The starting design is a 76-residue helical minibinder against an antitoxin SocA-like Panacea domain-containing protein from Lactobacillaceae.

Target sequence, possibly one domain of the protein: MVKYSYNDVADWFLVEGKGKISPKKLQKLVYYAYAWVLTLLNDSSEELNIRLFDDAKFEAWVHGPVLRDLHAEYASYGFENIEEPKEQPEFVEDIQDILEQVWEVYGNYSADQLESMTHQEKPWRNARKDLSPLDSSSTLIDDRDIFNCYIQRVG

Starting binder: MKRYGKMTIEEQKELFDELYKLFKKVKDPQARKELVEAMKVLAKNIRKGTPNNPEDADAMFKYALAKKVIRKEERQ

The predicted pose of the binder on its target:
């Protein structure tokens, strides 16, 4: 399978969003794309062989799942929309379809709505279960928790 | 392919749920393709009619799963 970077996924959403994506919203869209690829393209949480990218891992920050290097890249925008020209990357058909569905489902939510949704889901909550609500953390979100969370929605 | 324009969104949700149950039971490849096409139309109508309800997005992903199953079968 062709290997993708987390930046390929981020660029795809930046182009799709037409300049209306803040850094927080970008993180959540990339997270949901990662989550649904992991869920839809693997058969079992015990054998997660297919991942959208493997060059970064989500950490359970106060404001939801975050890729640290992606955060650093766009941190200067603060809460403003990222207005950088990008070329839209190409993905194989099965992944392209999932990205389009993630955009159709999640693309109209605000960054704060998406953050709230991730706070209510087990993958983020489990990674933070031993922390106070405002504690900073770099604890990794477990891919098995992600798979088990979203596979229930298609049961 | 029939349009579902005369059905309410709630009626379309009920139909989608029945088609998804059938998809999981039916083995005939042509019947599965027809179910997935109906599911596609219903899932998109439901999503468009309820853009602010996260639970109504589940039809989109159930359709996505069914579509992946059919593509895998066609590649074999």
């Amino acid at each position: 399978m062709v290997k993708y970077s987390y930046n390929d996924v981020a660029d795809w959403f930046l182009v799709e969003g037409k300049g209306k994506i803040s850094p927080k919203k970008l993180q959540k869209l990339v997270y949901y794309a990662y989550a649904w690829v992991l869920t839809l393209l693997n058969d079992s949480s015990e054998e997660l062989n297919i991942r959208l990218f493997d060059d970064a891992k989500f950490e359970a920050w106060v404001h939801g799942p975050v890729l640290r290097d992606l955060h650093a890249e766009y941190a200067s925008y603060g809460f403003e929309n990222i207005e950088e020209p990008k070329e839209q990357p190409e993905f194989v058909e099965d992944i392209q379809d999932i990205l389009e569905q993630v955009w159709e489902v999640y693309g109209n939510y605000s960054a704060d709505q998406l953050e709230s949704m991730t706070h209510q889901e087990k993958p983020w909550r489990n990674a933070r279960k031993d922390l106070s609500p405002l504690d900073s953390s770099s604890t990794l979100i477990d891919d098995r928790d992600i798979f088990n969370c979203y596979i229930q929605r298609v049961g | 392919m029939k349009r579902y324009g005369k059905m309410t969104i709630e009626e379309q949700k009920e139909l989608f749920d029945e088609l998804y149950k059938l998809f999981k039971k039916v083995k005939d490849p042509q019947a599965r393709k027809e179910l997935v096409e109906a599911m596609k139309v219903l899932a998109k109508n439901i999503r468009k009619g309820t853009p602010n309800n996260p639970e109504d997005a589940d039809a989109m992903f159930k359709y996505a799963l069914a579509k992946k199953v059919i593509r895998k079968e066609e590649r074999q």

All structures and outcomes here are computed, and none has been confirmed by experiment.

The binder lays its third helix along the target. In the middle, its Ala57, Met60, Phe61 and Leu65 cover a hydrophobic surface that includes target Trp36, Leu40, Val105, Tyr106 and Val154. At one end, binder Pro54 and Asp58 meet target Arg153. At the other, binder Lys67, Arg71 and Arg75 face the target's acidic Glu93, Asp94 and Asp97. The second helix adds Lys44 and Arg47, against target Glu104 and Val105, while Tyr20 and Lys24 in the first reach the target's C-terminus.

## Mutant 1: R47A and R71L

This pair scores below the starting design, our initial reference. Ala47 still touches target Val105 but loses the hydrogen bond to its backbone, and Leu71 gives up the salt bridges to target Glu93, Asp94 and Asp97. Lost charge pairing is a plausible cause, though either change could contribute.

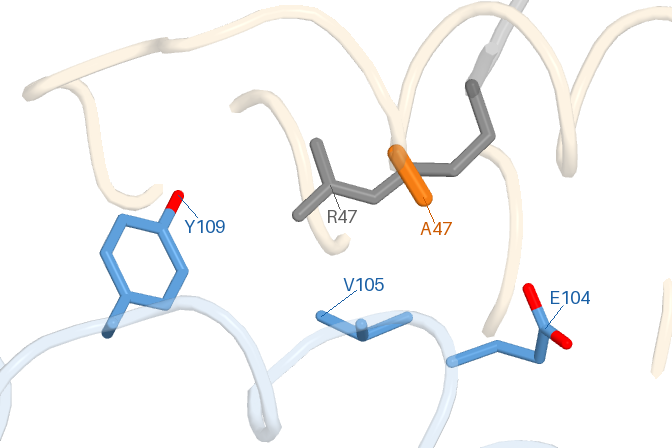
R47A beside target Glu104, Val105 and Tyr109, with the old side chain gray, the new one orange and target residues blue. Only one of the repeated predictions is pictured each time, with dashes for its possible hydrogen bonds; the text goes by what most predictions agree on, which may be fewer bonds.

## Mutant 2: L65Y

L65Y leaves the modelled interaction about the same, so the reference stays. Tyrosine rests on target Leu40 and Val154 just as leucine does, while binder Lys68 loses touch with target Leu41. The site seems to have room for a ring without rewarding it.

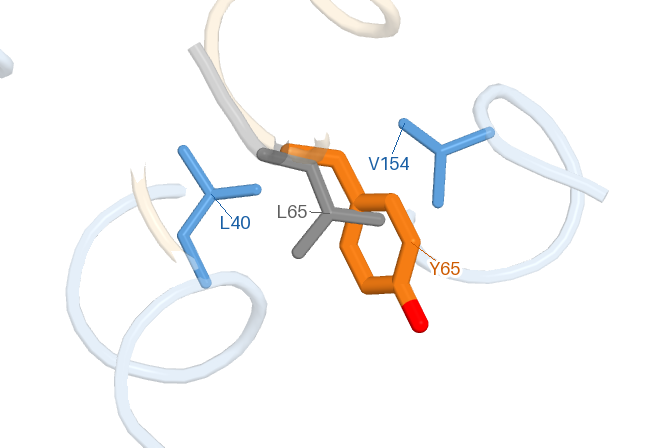
L65Y with target Leu40 and Val154.

## Mutant 3: R47Y and N52Q

Together these score level with the reference and are not kept. Tyr47 reproduces arginine's packing and hydrogen bond at target Val105, and Gln52, in the binder's loop, only grazes target Tyr109, as asparagine does. Position 47 apparently can do without a positive charge.

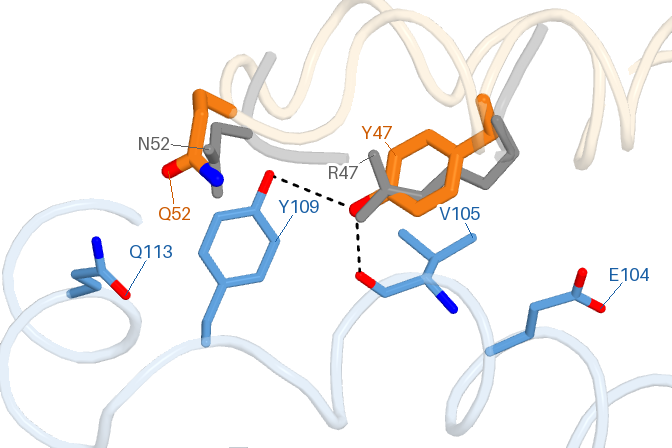
R47Y and N52Q near target Glu104, Val105, Tyr109 and Gln113.

## Mutant 4: R47E

With R47E, the modelled interaction gets much weaker. The binder can no longer be placed reliably, so there are no new contacts to read. Arg47 sits on target Val105, next to Glu104, and an acid there may be repelled.

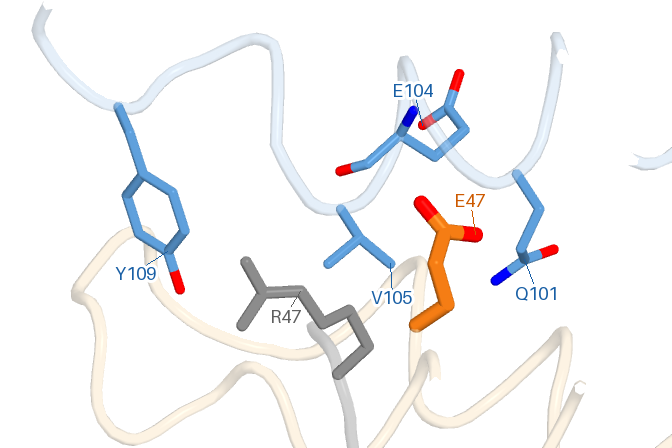
R47E among target Gln101, Glu104, Val105 and Tyr109.

## Mutant 5: D58E

D58E is expected to hurt badly. Asp58 lies against target Arg153 and forms a salt bridge with it, whereas the mutant has no dependable binding geometry. Glutamate keeps the charge and adds a methylene, which suggests that reach matters here.

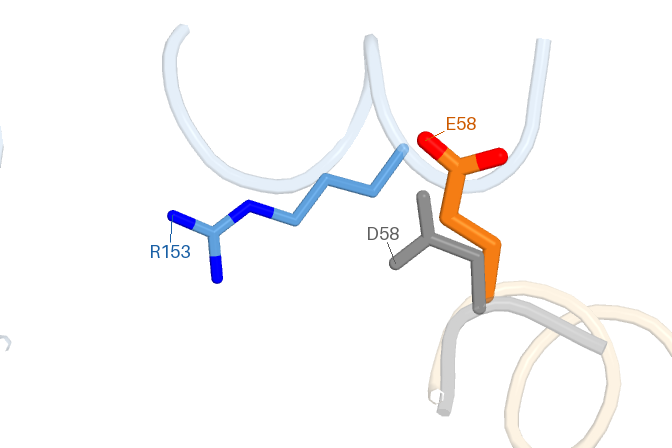
D58E beside target Arg153.

## Mutant 6: F61K and R75I

This mutant scores far below the reference, and its placement is uncertain. Phe61 normally nestles among target Trp36, Val102, Val105 and Tyr106, while Arg75 pairs with target Glu93 and Asp94. Burying a lysine and removing salt bridges could both be costly.

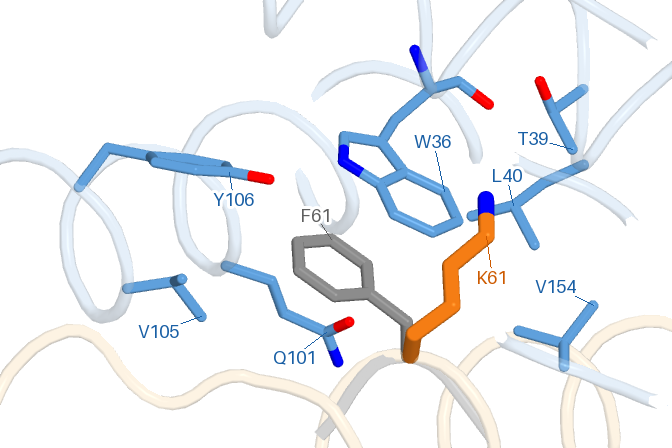
F61K, overlaid on the earlier design's pose, with target residues including Trp36, Leu40, Val105 and Tyr106.

## Mutant 7: P54Y and D58E

The modelled interaction gets weaker with this pair. Tyr54 spreads over target Tyr106, Met117 and Arg153 and hydrogen-bonds to Tyr109, Glu121 and Arg153, but binder Glu58 loses the salt bridge to that arginine. The drop is smaller than with D58E alone, so the tyrosine seems to compensate in part.

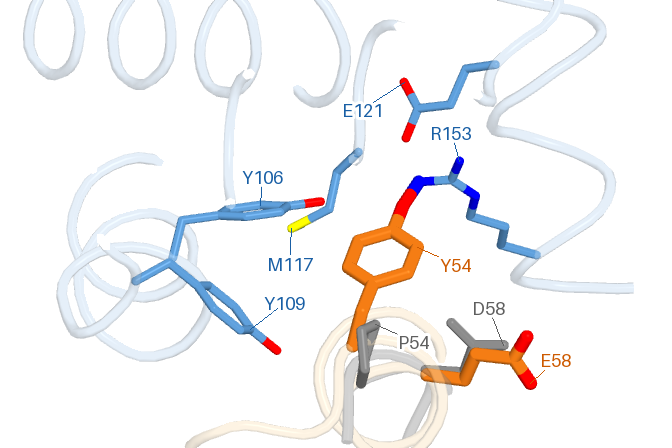
P54Y and D58E with target Tyr106, Tyr109, Met117, Glu121 and Arg153.

## Mutant 8: K62S and R71A

These changes are expected to hurt a great deal, and no trustworthy complex emerges. They remove the long side chain lying on target Val154 and the arginine bridging the acidic cluster. Both mutants lacking binder Arg71 have now fallen short, although neither isolates it.

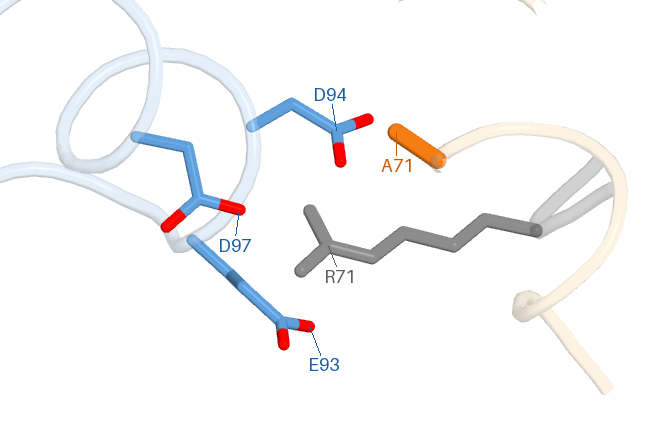
R71A, overlaid on the earlier design's pose, facing target Glu93, Asp94 and Asp97.

## Mutant 9: P54D and L65Y

Here the modelled interaction gets stronger, and both changes enter the new reference. Asp54 keeps the backbone hydrogen bond to target Arg153, adds a salt bridge to it and touches target Met117. Tyr65 holds leucine's contacts. Elsewhere, binder Arg47 and Tyr63 reach target Tyr109 and Gln101, respectively. Since L65Y alone is neutral, the gain probably comes from offering Arg153 a second acid, though the changes may cooperate.

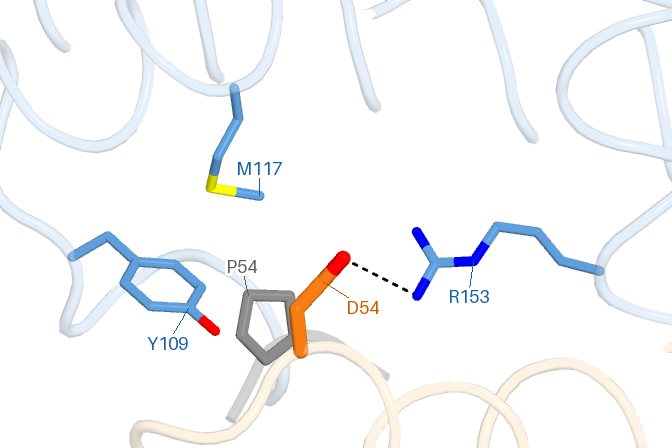
P54D with target Tyr109, Met117 and Arg153.

## Mutant 10: N53D and D54P

Moving the aspartate one position earlier scores below the reference. Pro54 retains the contact with target Met117 and the backbone hydrogen bond to Arg153, but the salt bridge goes. Asp53 only brushes target Tyr109, so it appears poorly placed to substitute.

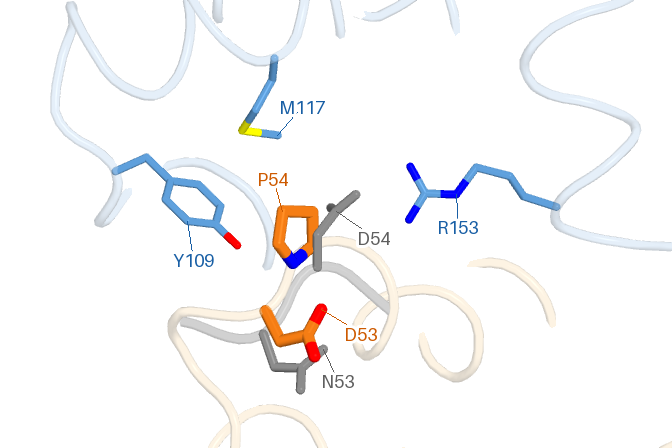
D54P and N53D near target Tyr109, Met117 and Arg153.

## Mutant 11: R47V

R47V is expected to help, and it joins the reference. Valine stays on target Val105 while giving up arginine's hydrogen bonds, and binder Tyr63 eases off target Gln101. In exchange, binder Asn52 packs against target Tyr109, Asn53 makes a backbone hydrogen bond to it, and Phe61 reaches target Gln101. A compact side chain may let the loop settle closer. Alanine brings no such loop contacts in mutant 1, but there it comes with R71L in a different background.

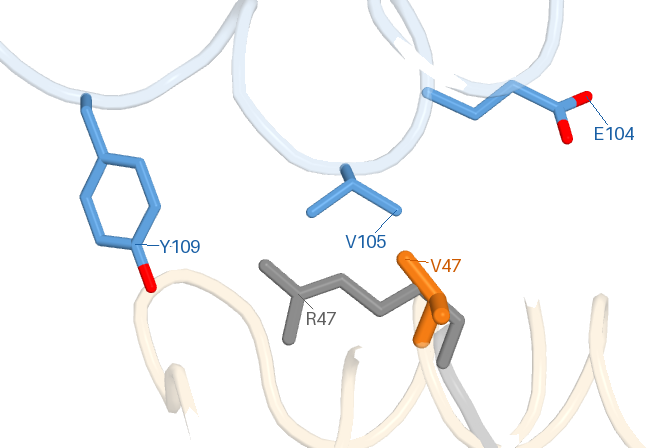
R47V beside target Glu104, Val105 and Tyr109.

## Mutant 12: N52G and Y65L

The modelled interaction becomes far weaker, leaving no reliable pose. Glycine removes the side chain resting on target Tyr109 and may loosen the loop. Leucine and tyrosine perform alike at binder position 65 in the starting design, which points toward N52G without proving it.

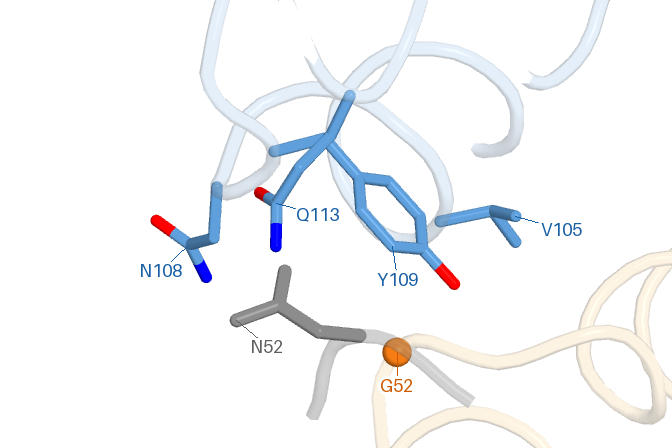
N52G with target Val105, Asn108, Tyr109 and Gln113.

## Mutant 13: N53D and D54P

On the Val47 reference, this pair again scores lower. The salt bridge from binder Asp54 to target Arg153 disappears, as does the hold of residues 52 and 53 on target Tyr109. A new backbone hydrogen bond from binder Pro51 to that tyrosine does not seem to make up the loss.

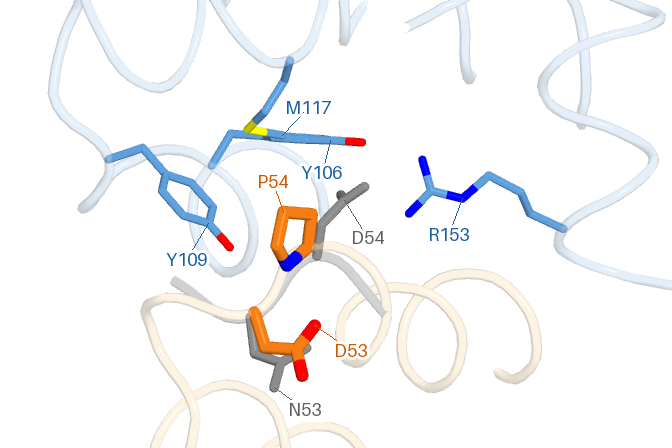
D54P and N53D with target Tyr106, Tyr109, Met117 and Arg153.

## Mutant 14: D58Y and F61P

This combination falls far below the reference, with no convincing placement on the target. Tyr58 cannot form a salt bridge with target Arg153. Pro61 takes the aromatic ring off the hydrophobic patch and probably distorts the binder's helix too. Either change might be enough.

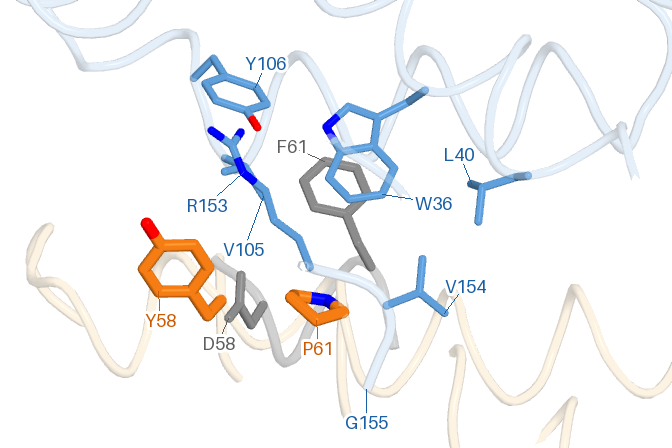
F61P and D58Y with target residues including Trp36, Val105, Tyr106 and Arg153.

## Mutant 15: N52Q and Y63L

These two are expected to hurt severely. Gln52 leaves target Tyr109, while position 63 remains only marginally in touch with target Gln101. The losses spread: binder Lys44 parts from target Glu104, Val47 from target Val105, and Asp54 from target Tyr109. N52Q is tolerated in mutant 3, so it may matter only once the loop is seated, or Tyr63 may support the binder's own fold.

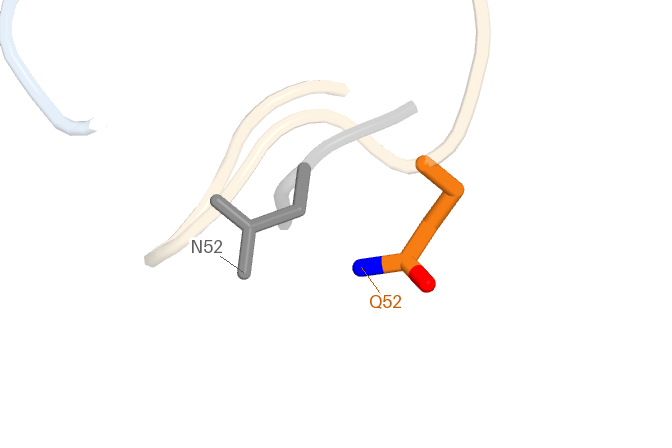
N52Q, with the old binder overlaid on the new pose and no target residue near enough to draw.

## Mutant 16: F61E

F61E makes the modelled interaction much weaker, and the binder's position becomes uncertain. This time the effect belongs to position 61 alone. A carboxylate replaces the ring lying against target Trp36, Val102, Val105 and Tyr106, where it would presumably have to shed water with no positive partner in return.

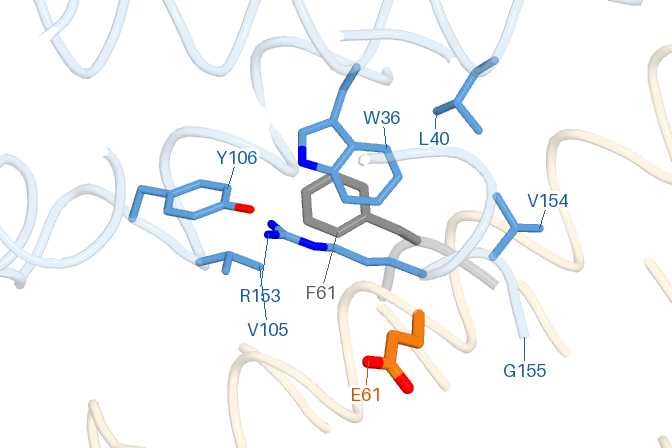
F61E with target residues including Trp36, Leu40, Val105 and Tyr106.

## Mutant 17: A59V and K67V

This mutant scores above the reference and replaces it. Neither valine makes a lasting target contact, and K67V removes a salt bridge to target Asp97. Binder Lys68 trades a hydrogen bond to the backbone of target Leu40 for packing against that residue. The contacts do not explain the gain or show which change supplies it.

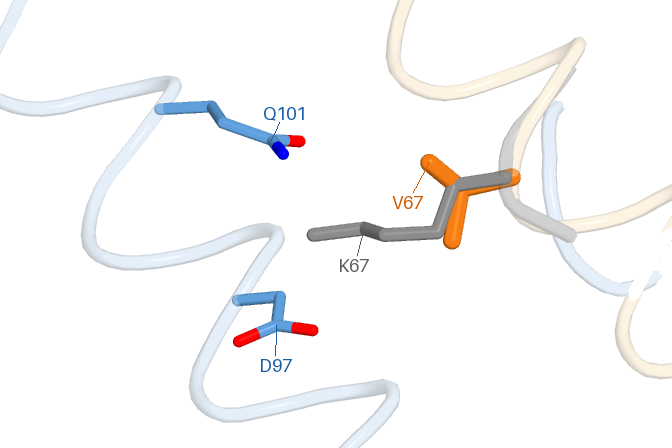
K67V beside target Asp97 and Gln101.

## Mutant 18: K44R and D54P

The modelled interaction is essentially unchanged, and the reference stays. Arg44 preserves the salt bridge to target Glu104, while Pro54 loses its predecessor's contacts with target Arg153 and Met117 and only skims Tyr109. Arginine may offset that loss, or removing an acid near target Glu121 may relieve some repulsion. The contacts leave this unresolved.

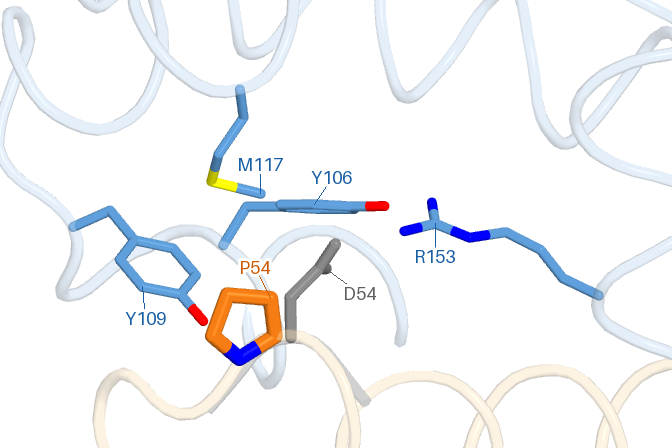
D54P with target Tyr106, Tyr109, Met117 and Arg153.

## The final design

The best design is mutant 17, which carries R47V, P54D, A59V, L65Y and K67V. It scores far above the start, and its interface is predicted with confidence.

Final binder: MKRYGKMTIEEQKELFDELYKLFKKVKDPQARKELVEAMKVLAKNIVKGTPNNDEDADVMFKYAYAVKVIRKEERQ

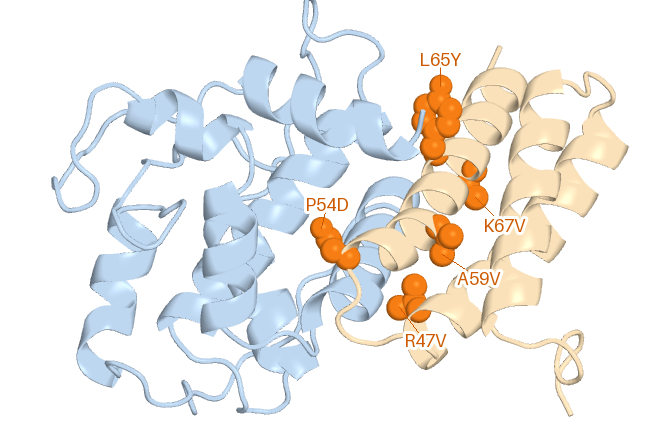
The final complex, with the target pale blue, the binder pale orange and side chains that differ from the start as orange spheres.

## What this target wants

The predictions favor a hydrophobic center flanked by matched charges. In the center, that means binder Phe61 against target Trp36, Val105 and Tyr106, and tyrosine at 65 over target Leu40 and Val154, where leucine does equally well in the starting design.

Around target Arg153, they favor short acids: binder Asp58 and, less consistently, Asp54. The acidic end suits basic side chains, with binder Arg71 and Arg75 at the cluster around target Asp94, and binder Lys68 and Lys72 pairing with target Asp43 in the final model. Not every salt bridge is needed, as K67V shows.

At binder position 47, compact, nonpolar valine is favored, with Asn52 and Asn53 holding the neighboring loop against target Tyr109.

The clearest things to avoid, each predicted from a single change, are glutamate at 47, glutamate at 61 and lengthening Asp58 to glutamate. Removing Arg71, putting lysine or proline at 61, and replacing Asn52 once the loop is seated also look unfavorable, though that evidence comes only from paired changes.